# A nanobody at the strand and helix face of Immunity protein 53

A cysteine sits on a strand of the bacterial Immunity protein 53, among nonpolar side chains and beside a helix bearing lysine, arginine and asparagine. A nanobody was modelled across this site and altered one variant at a time, each being compared with the baseline, the best design up to that point. All structures and binding effects described here were computed, not measured.

Target sequence: MKNFQWLENWYESHHDGDWEHTYGIRIETIDNPGWKIEIDIAETKFENLEQIFCLIENNENDWHGIEIKNKKYTAVGDIKKLDFLIGKFRNIISTFSKKIIVAFEE

Starting nanobody: QVKLEESGGGLVQAGGSLRLSCAASGSISDLDNIGWFRQAPGKEREFVADIDVDFGFPYYADSVKGRFTIYRDNYKNTVYLQMNSLKPEDTAVYYCNADDIEEEEDYWGQGTQVTVSS

A model of the two together, with the target as the first chain:
């Protein structure tokens, strides 16, 4: 659960007495079965990131998808993907920190 | 362990083109990004471009956007950097880089020299 601990630290760095009253992190099970993760990025330096929904589906037990829309990271995946989905958010944040220019779409 | 081997560097006149290749081998299934940094003499190493291994999204530094294109060959585990409209400012040693963000591991190639003459 390395990425879960990273997420704790990321949240710690973003609470300021105001942000956490309006925004947050949500993790829930979904009826596939699987996980859904939502992370608000509004009012952070990442808020202008956008990513169209992309899904990788190898089989019914090995799938995941991510999206960044409306200032929110949303990720879904099968029941073994919880920490993995957090890791996808972590990768996006790390890439932005390398002074990355937003990838243009098709 | 991951091993990265670059090729494709050389001497080219301004306005010309080169294509760099980075072949990745070893324990590559856990890599998150593969890409390129460069370092000119007396300067700090700077990011050029990378590609997300999972979804294939490319990212570019402002200084190369529109001139450089990064793409991947899934069969060969090879990442290419097509460099067009080269300028003398692009002269540098170009390093292939791959990272495994979760394990906090960085892998680097030995570098390939690109020299753009005016």
């Amino acid at each position: 659960m390395k990425n879960f601990q990273w997420l704790e630290n990321w949240y710690e760095s973003h609470h300021d007495g105001d942000w956490e009253h309006t925004y947050g992190i949500r993790i829930e099970t979904i009826d596939n079965p699987g996980w859904k993760i939502e992370i608000d990025i509004a009012e952070t330096k990442f808020e202008n990131l956008e990513q169209i929904f992309c899904l990788i589906e190898n089989n019914e037990n090995d799938w995941h998808g991510i999206e960044i829309k409306n200032k929110k990271y949303t990720a879904v995946g099968d029941i073994k993907k919880l920490d993995f989905l957090i890791g996808k958010f972590r990768n996006i944040i790390s890439t932005f920190s390398k002074k990355i220019i937003v990838a243009f779409e098709e | 362990q991951v091993k990265l081997e670059e090729s494709g560097g050389g001497l080219v006149q301004a306005g010309g083109s080169l294509r760099l290749s980075c072949a990745a081998s070893g324990s590559i299934s856990d890599l998150d990004n593969i890409g390129w940094f460069r370092q000119a003499p007396g300067k700090e190493r700077e990011f050029v471009a990378d590609i997300d291994v999972d979804f294939g999204f490319p990212y570019y530094a402002d200084s190369v956007k529109g001139r450089f294109t990064i793409y991947r060959d899934n069969y060969k585990n090879t990442v290419y950097l097509q460099m067009n409209s080269l300028k003398p400012e692009d002269t540098a040693v170009y390093y292939c880089n791959a990272d495994d963000i979760e394990e906090e591991e960085d892998y680097w190639g030995q570098g390939t020299q690109v020299t753009v003459s005016s």

Residues are numbered sequentially along each chain, without an antibody numbering scheme.

## CDR2 at the strand edge

F57N replaced the binder's Phe57, which only grazed target Gln51. The substitution was predicted to destabilize the complex severely. No reliable pose emerged, suggesting that even this lightly engaged position needed a nonpolar side chain.

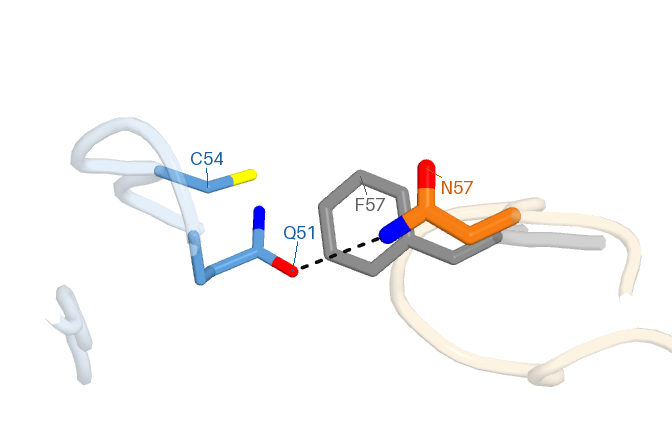
F57N near target Gln51 and Cys54, with the old side chain gray, the new one orange and target residues blue. The close-ups each come from a single predicted structure, whose polar contacts are dashed; the description keeps to bonds found in a majority of the models.

F57D exchanged the same ring, and its faint touch on Gln51, for a carboxylate. This variant ranked far worse and could not be placed with confidence. A charge may have been costly to strip of water so near the target's nonpolar strand.

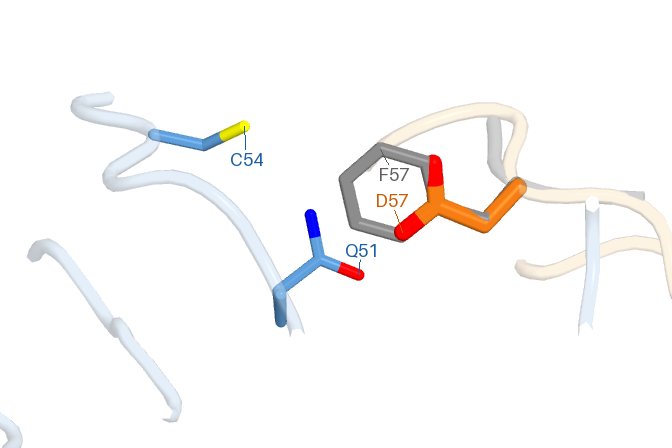
F57D, laid onto the baseline pose, near target Gln51 and Cys54.

## The helix and its surroundings

In CDR3, I101D removed an isoleucine that lay against target Arg90 and Asn91. It was predicted to be deleterious, and the binding geometry became uncertain. Although aspartate can pair with arginine, nonpolar packing along these side chains was probably worth more.

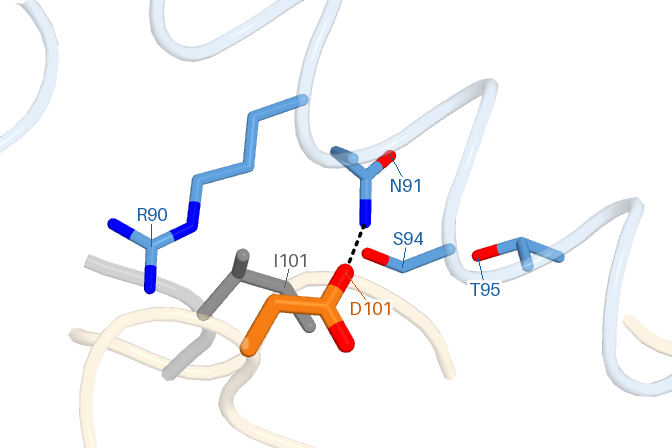
I101D beside target Arg90, Asn91, Ser94 and Thr95.

D52Q altered a CDR2 aspartate that hydrogen-bonded to target Asn91. The change was predicted to be neutral, so the baseline stayed. In a shifted pose, Gln52 bonded to target Gln51, and binder Asp50 traded target Lys98 for Lys99. Gains and losses apparently balanced.

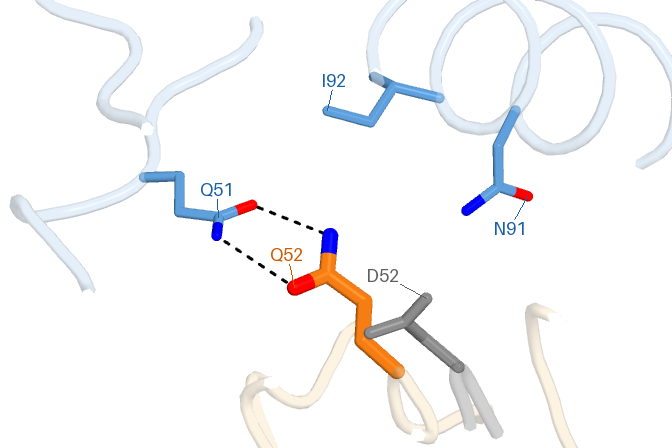
D52Q with target Gln51, Asn91 and Ile92.

Binder Glu102, which rested on target Lys2 but close to the like-charged Asp83, was changed by E102L. The variant ranked worse and had no dependable pose. Any relief from repulsion may have been outweighed by placing leucine in charged surroundings.

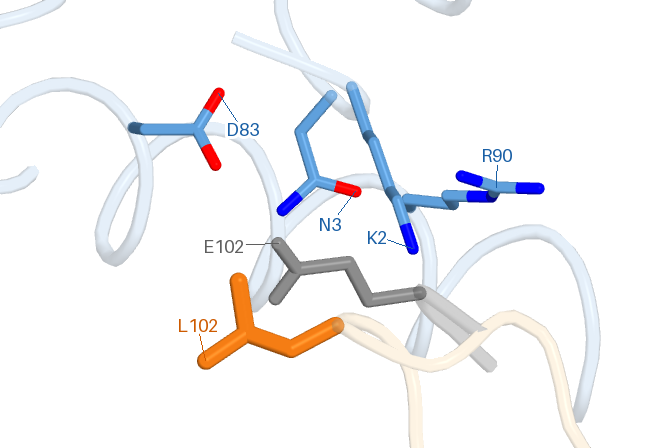
E102L among target Lys2, Asn3, Asp83 and Arg90.

D54L took away a binder aspartate that hydrogen-bonded to target His64 and formed a salt bridge with Lys88. Strong destabilization was predicted. The model found no convincing arrangement, plausibly because leucine could supply neither polar interaction.

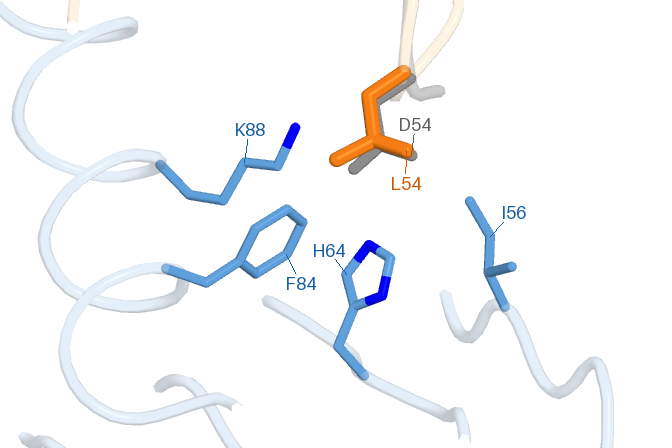
D54L, laid onto the baseline pose, with target Ile56, His64, Phe84 and Lys88.

## Side chains facing the cysteine

F57L put an aliphatic group in place of binder Phe57, with its marginal contact to target Gln51. It was predicted to stabilize the complex and became the baseline. Leu57 packed against target Cys54, perhaps fitting the strand more closely than the rigid ring had. Binder Asp106 also replaced Asp50 as the partner of target Lys98.

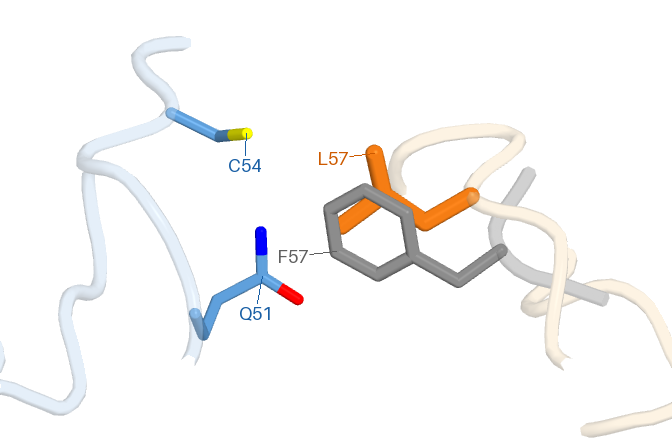
F57L beside target Gln51 and Cys54.

L57W+I101V changed both that leucine on Cys54 and binder Ile101, which packed along target Arg90 and Asn91 and made a backbone hydrogen bond to Arg90. The pair ranked worse. Trp57 reached target Gln51, Cys54 and Ile66, while Val101 kept the isoleucine's contacts and added Ser94. The Asp106 salt bridge disappeared, but this variant alone could not show which substitution was responsible.

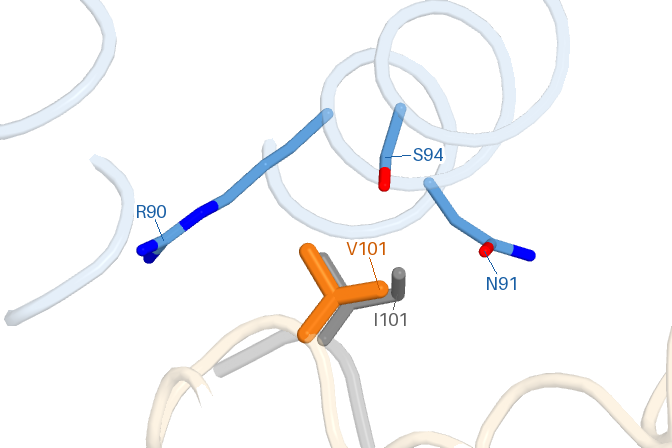
I101V, from the paired variant, against target Arg90, Asn91 and Ser94.

L57W was then made alone, again replacing the leucine on target Cys54. The prediction was deleterious. Tryptophan spread over target Gln51, Cys54, Ile66 and Ile92, while Lys98 switched from binder Asp106 back to Asp50. These contacts did not explain the decline, but I101V was evidently not needed to produce one.

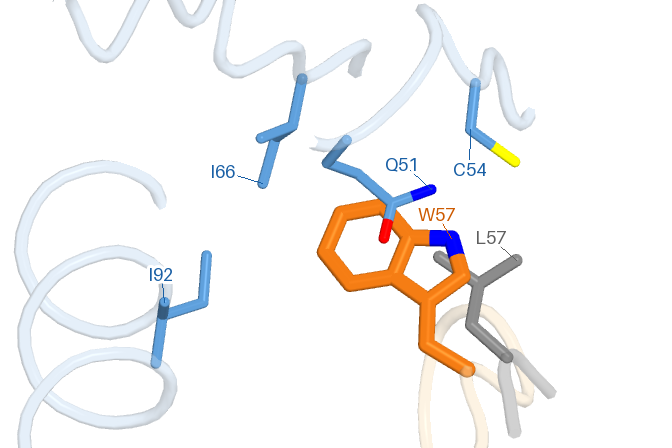
L57W against target Gln51, Cys54, Ile66 and Ile92.

## Charged partners along the target

D52E+N97T altered two binder residues that now only brushed the target, Asp52 at Asn91 and Asn97 at Lys98. Together they were predicted to be beneficial, and both were carried forward. The longer Glu52 formed a salt bridge with target Lys88, whereas Thr97 had no persistent partner. Binder Glu102 and Glu103 engaged target Lys2, and the Asp106 bridge was lost. The Lys88 pairing was a plausible source of the gain, although neither substitution was tested separately.

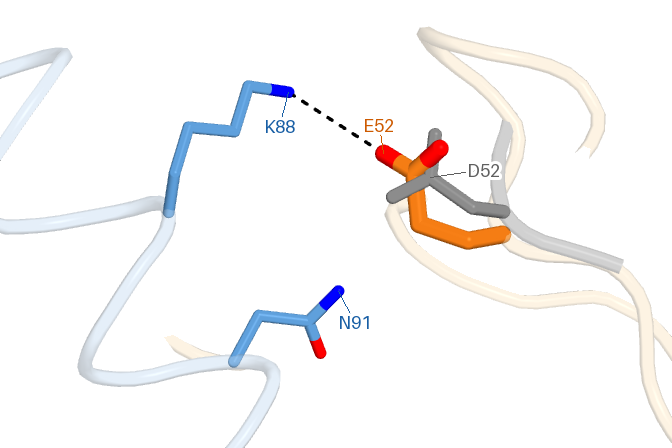
D52E, from the paired variant, with target Lys88 and Asn91.

L57N+E102L replaced binder Leu57, now on target Gln51 and Cys54, and Glu102, still by Lys2 and Asp83. The combination ranked far worse, without a trustworthy pose. Asparagine at 57 and leucine at 102 had each fared badly before, so both may have contributed.

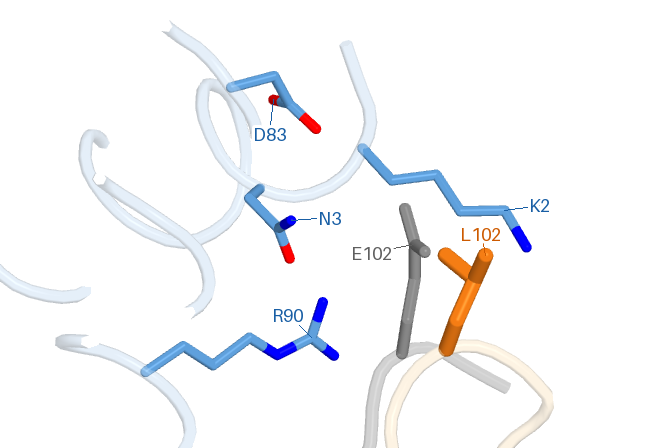
E102L, from the paired variant laid onto the baseline pose, near target Lys2, Asn3, Asp83 and Arg90.

## The strand patch and CDR1

F55L shortened binder Phe55, which covered target Cys54, Leu55, Ile56, His64, Gly65 and Ile66. A large loss of stability was predicted. Leucine retained Cys54, Ile56 and Ile66 but missed the rest, suggesting that the patch needed the breadth of a flat ring as well as its hydrophobicity.

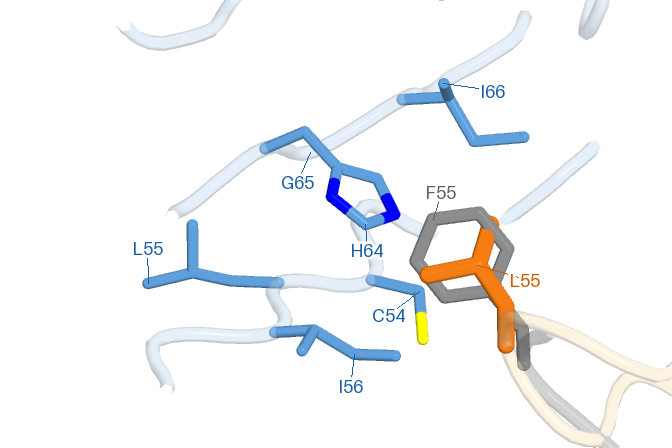
F55L over target Cys54, Leu55, Ile56, His64, Gly65 and Ile66.

In CDR1, D32Q replaced an aspartate that scarcely met target Asn91. It was predicted to be highly deleterious, leaving the pose unresolved. So slight a contact could not account for this, though the aspartate may have helped shape its own loop.

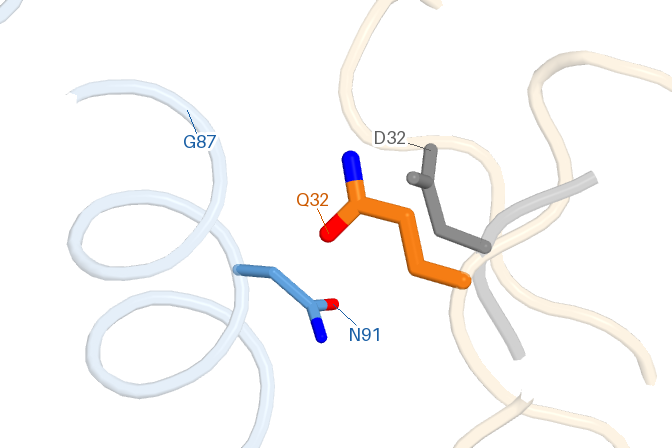
D32Q near target Gly87 and Asn91.

The neighboring binder residue, Asn33, hydrogen-bonded to target Asn91 until N33F gave it a ring. This variant ranked far worse. No firm pose was obtained, and phenylalanine probably crowded the helix besides forfeiting the bond.

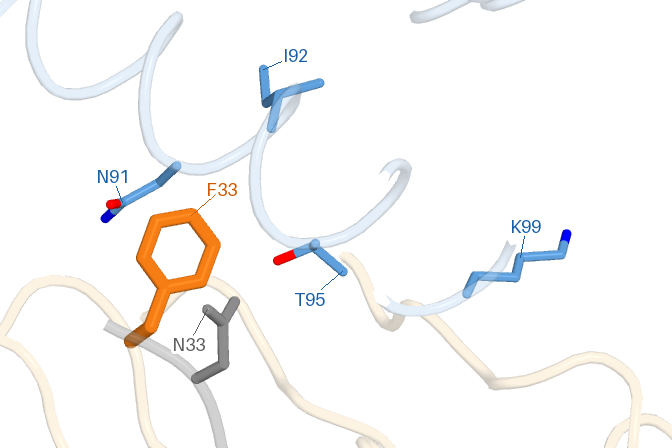
N33F beside target Asn91, Ile92, Thr95 and Lys99.

D32E+F55I changed binder Asp32, at the fringe of target Asn91, and Phe55, spread across the strand patch. The pair was predicted to destabilize the complex greatly. The pose moved, with Glu32 packing on Asn91 and Ile55 touching only target Gln51, Cys54 and Ile66, while binder Leu57 left Cys54. The reduced coverage recalled F55L, but the two substitutions' effects could not be separated.

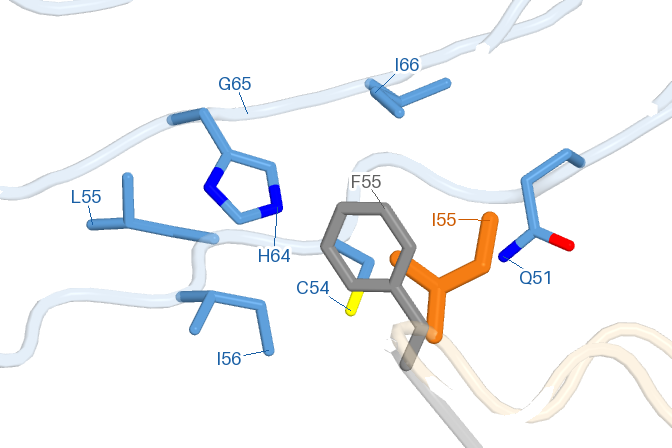
F55I, from the paired variant, with target Gln51, Cys54, Ile56, His64 and Ile66.

L57W was applied to the baseline carrying Glu52 and Thr97, where binder Leu57 lay on target Gln51 and Cys54. It ranked better and was kept. Trp57 again covered target Gln51, Cys54, Ile66 and Ile92, but now binder Phe47 also met target Ile100, Tyr59 met Phe96, and Asp32 packed on Asn91. Binder Asp54 lost its packing against His64. Since the same substitution had ranked worse earlier, D52E+N97T may have seated the binder in a way that accommodated the larger ring.

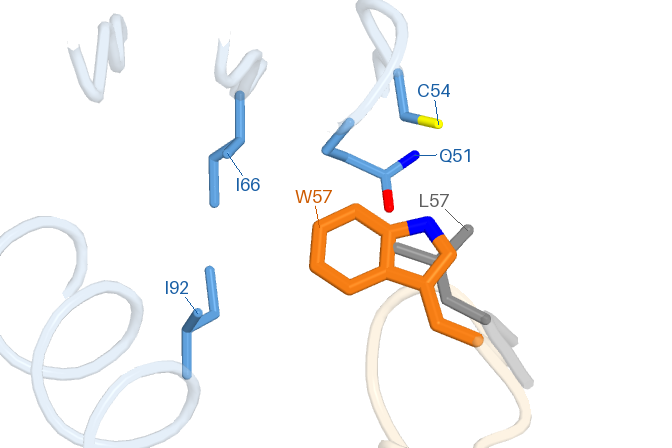
L57W in the Glu52 and Thr97 background, against target Gln51, Cys54, Ile66 and Ile92.

## What the target wants from a binder

The best design carried D52E+F57W+N97T and ranked far better than the start, with moderate confidence in its predicted interface.

Final nanobody: QVKLEESGGGLVQAGGSLRLSCAASGSISDLDNIGWFRQAPGKEREFVADIEVDFGWPYYADSVKGRFTIYRDNYKNTVYLQMNSLKPEDTAVYYCTADDIEEEEDYWGQGTQVTVSS

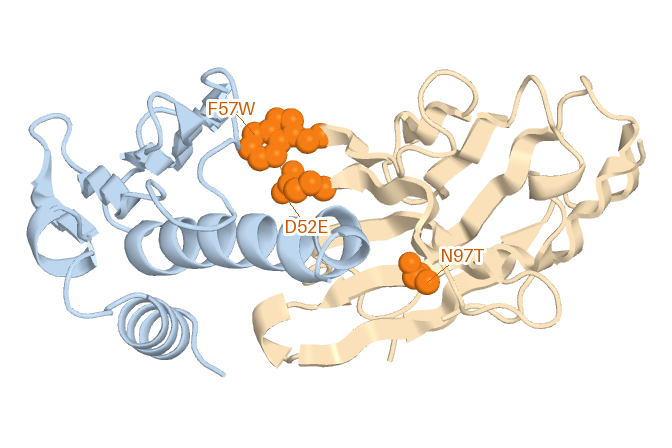
The final complex, with the target pale blue, the binder pale orange and side chains that differ from the start as orange spheres.

On the strands, the predictions favored a broad aromatic ring at binder position 55 and a nonpolar group at 57, facing target Cys54. Leucine served at 57, and tryptophan surpassed it only alongside Glu52 and Thr97.

Along the helix, they favored acidic binder residues at 52 and 54 for target Lys88, Asn33 for Asn91, and nonpolar Ile101 against Arg90 and Asn91. The final model also paired binder Asp50 and Asp99 with target Lys99, and Glu104 with Arg90, though these binder positions were never varied.

The predictions argued against small polar residues at binder position 57, aliphatic replacements at 55, leucine at 54 or 102, aspartate at 101 and a bulky ring at 33. They also favored keeping Asp32, so a faint contact was no assurance that a position was free to change.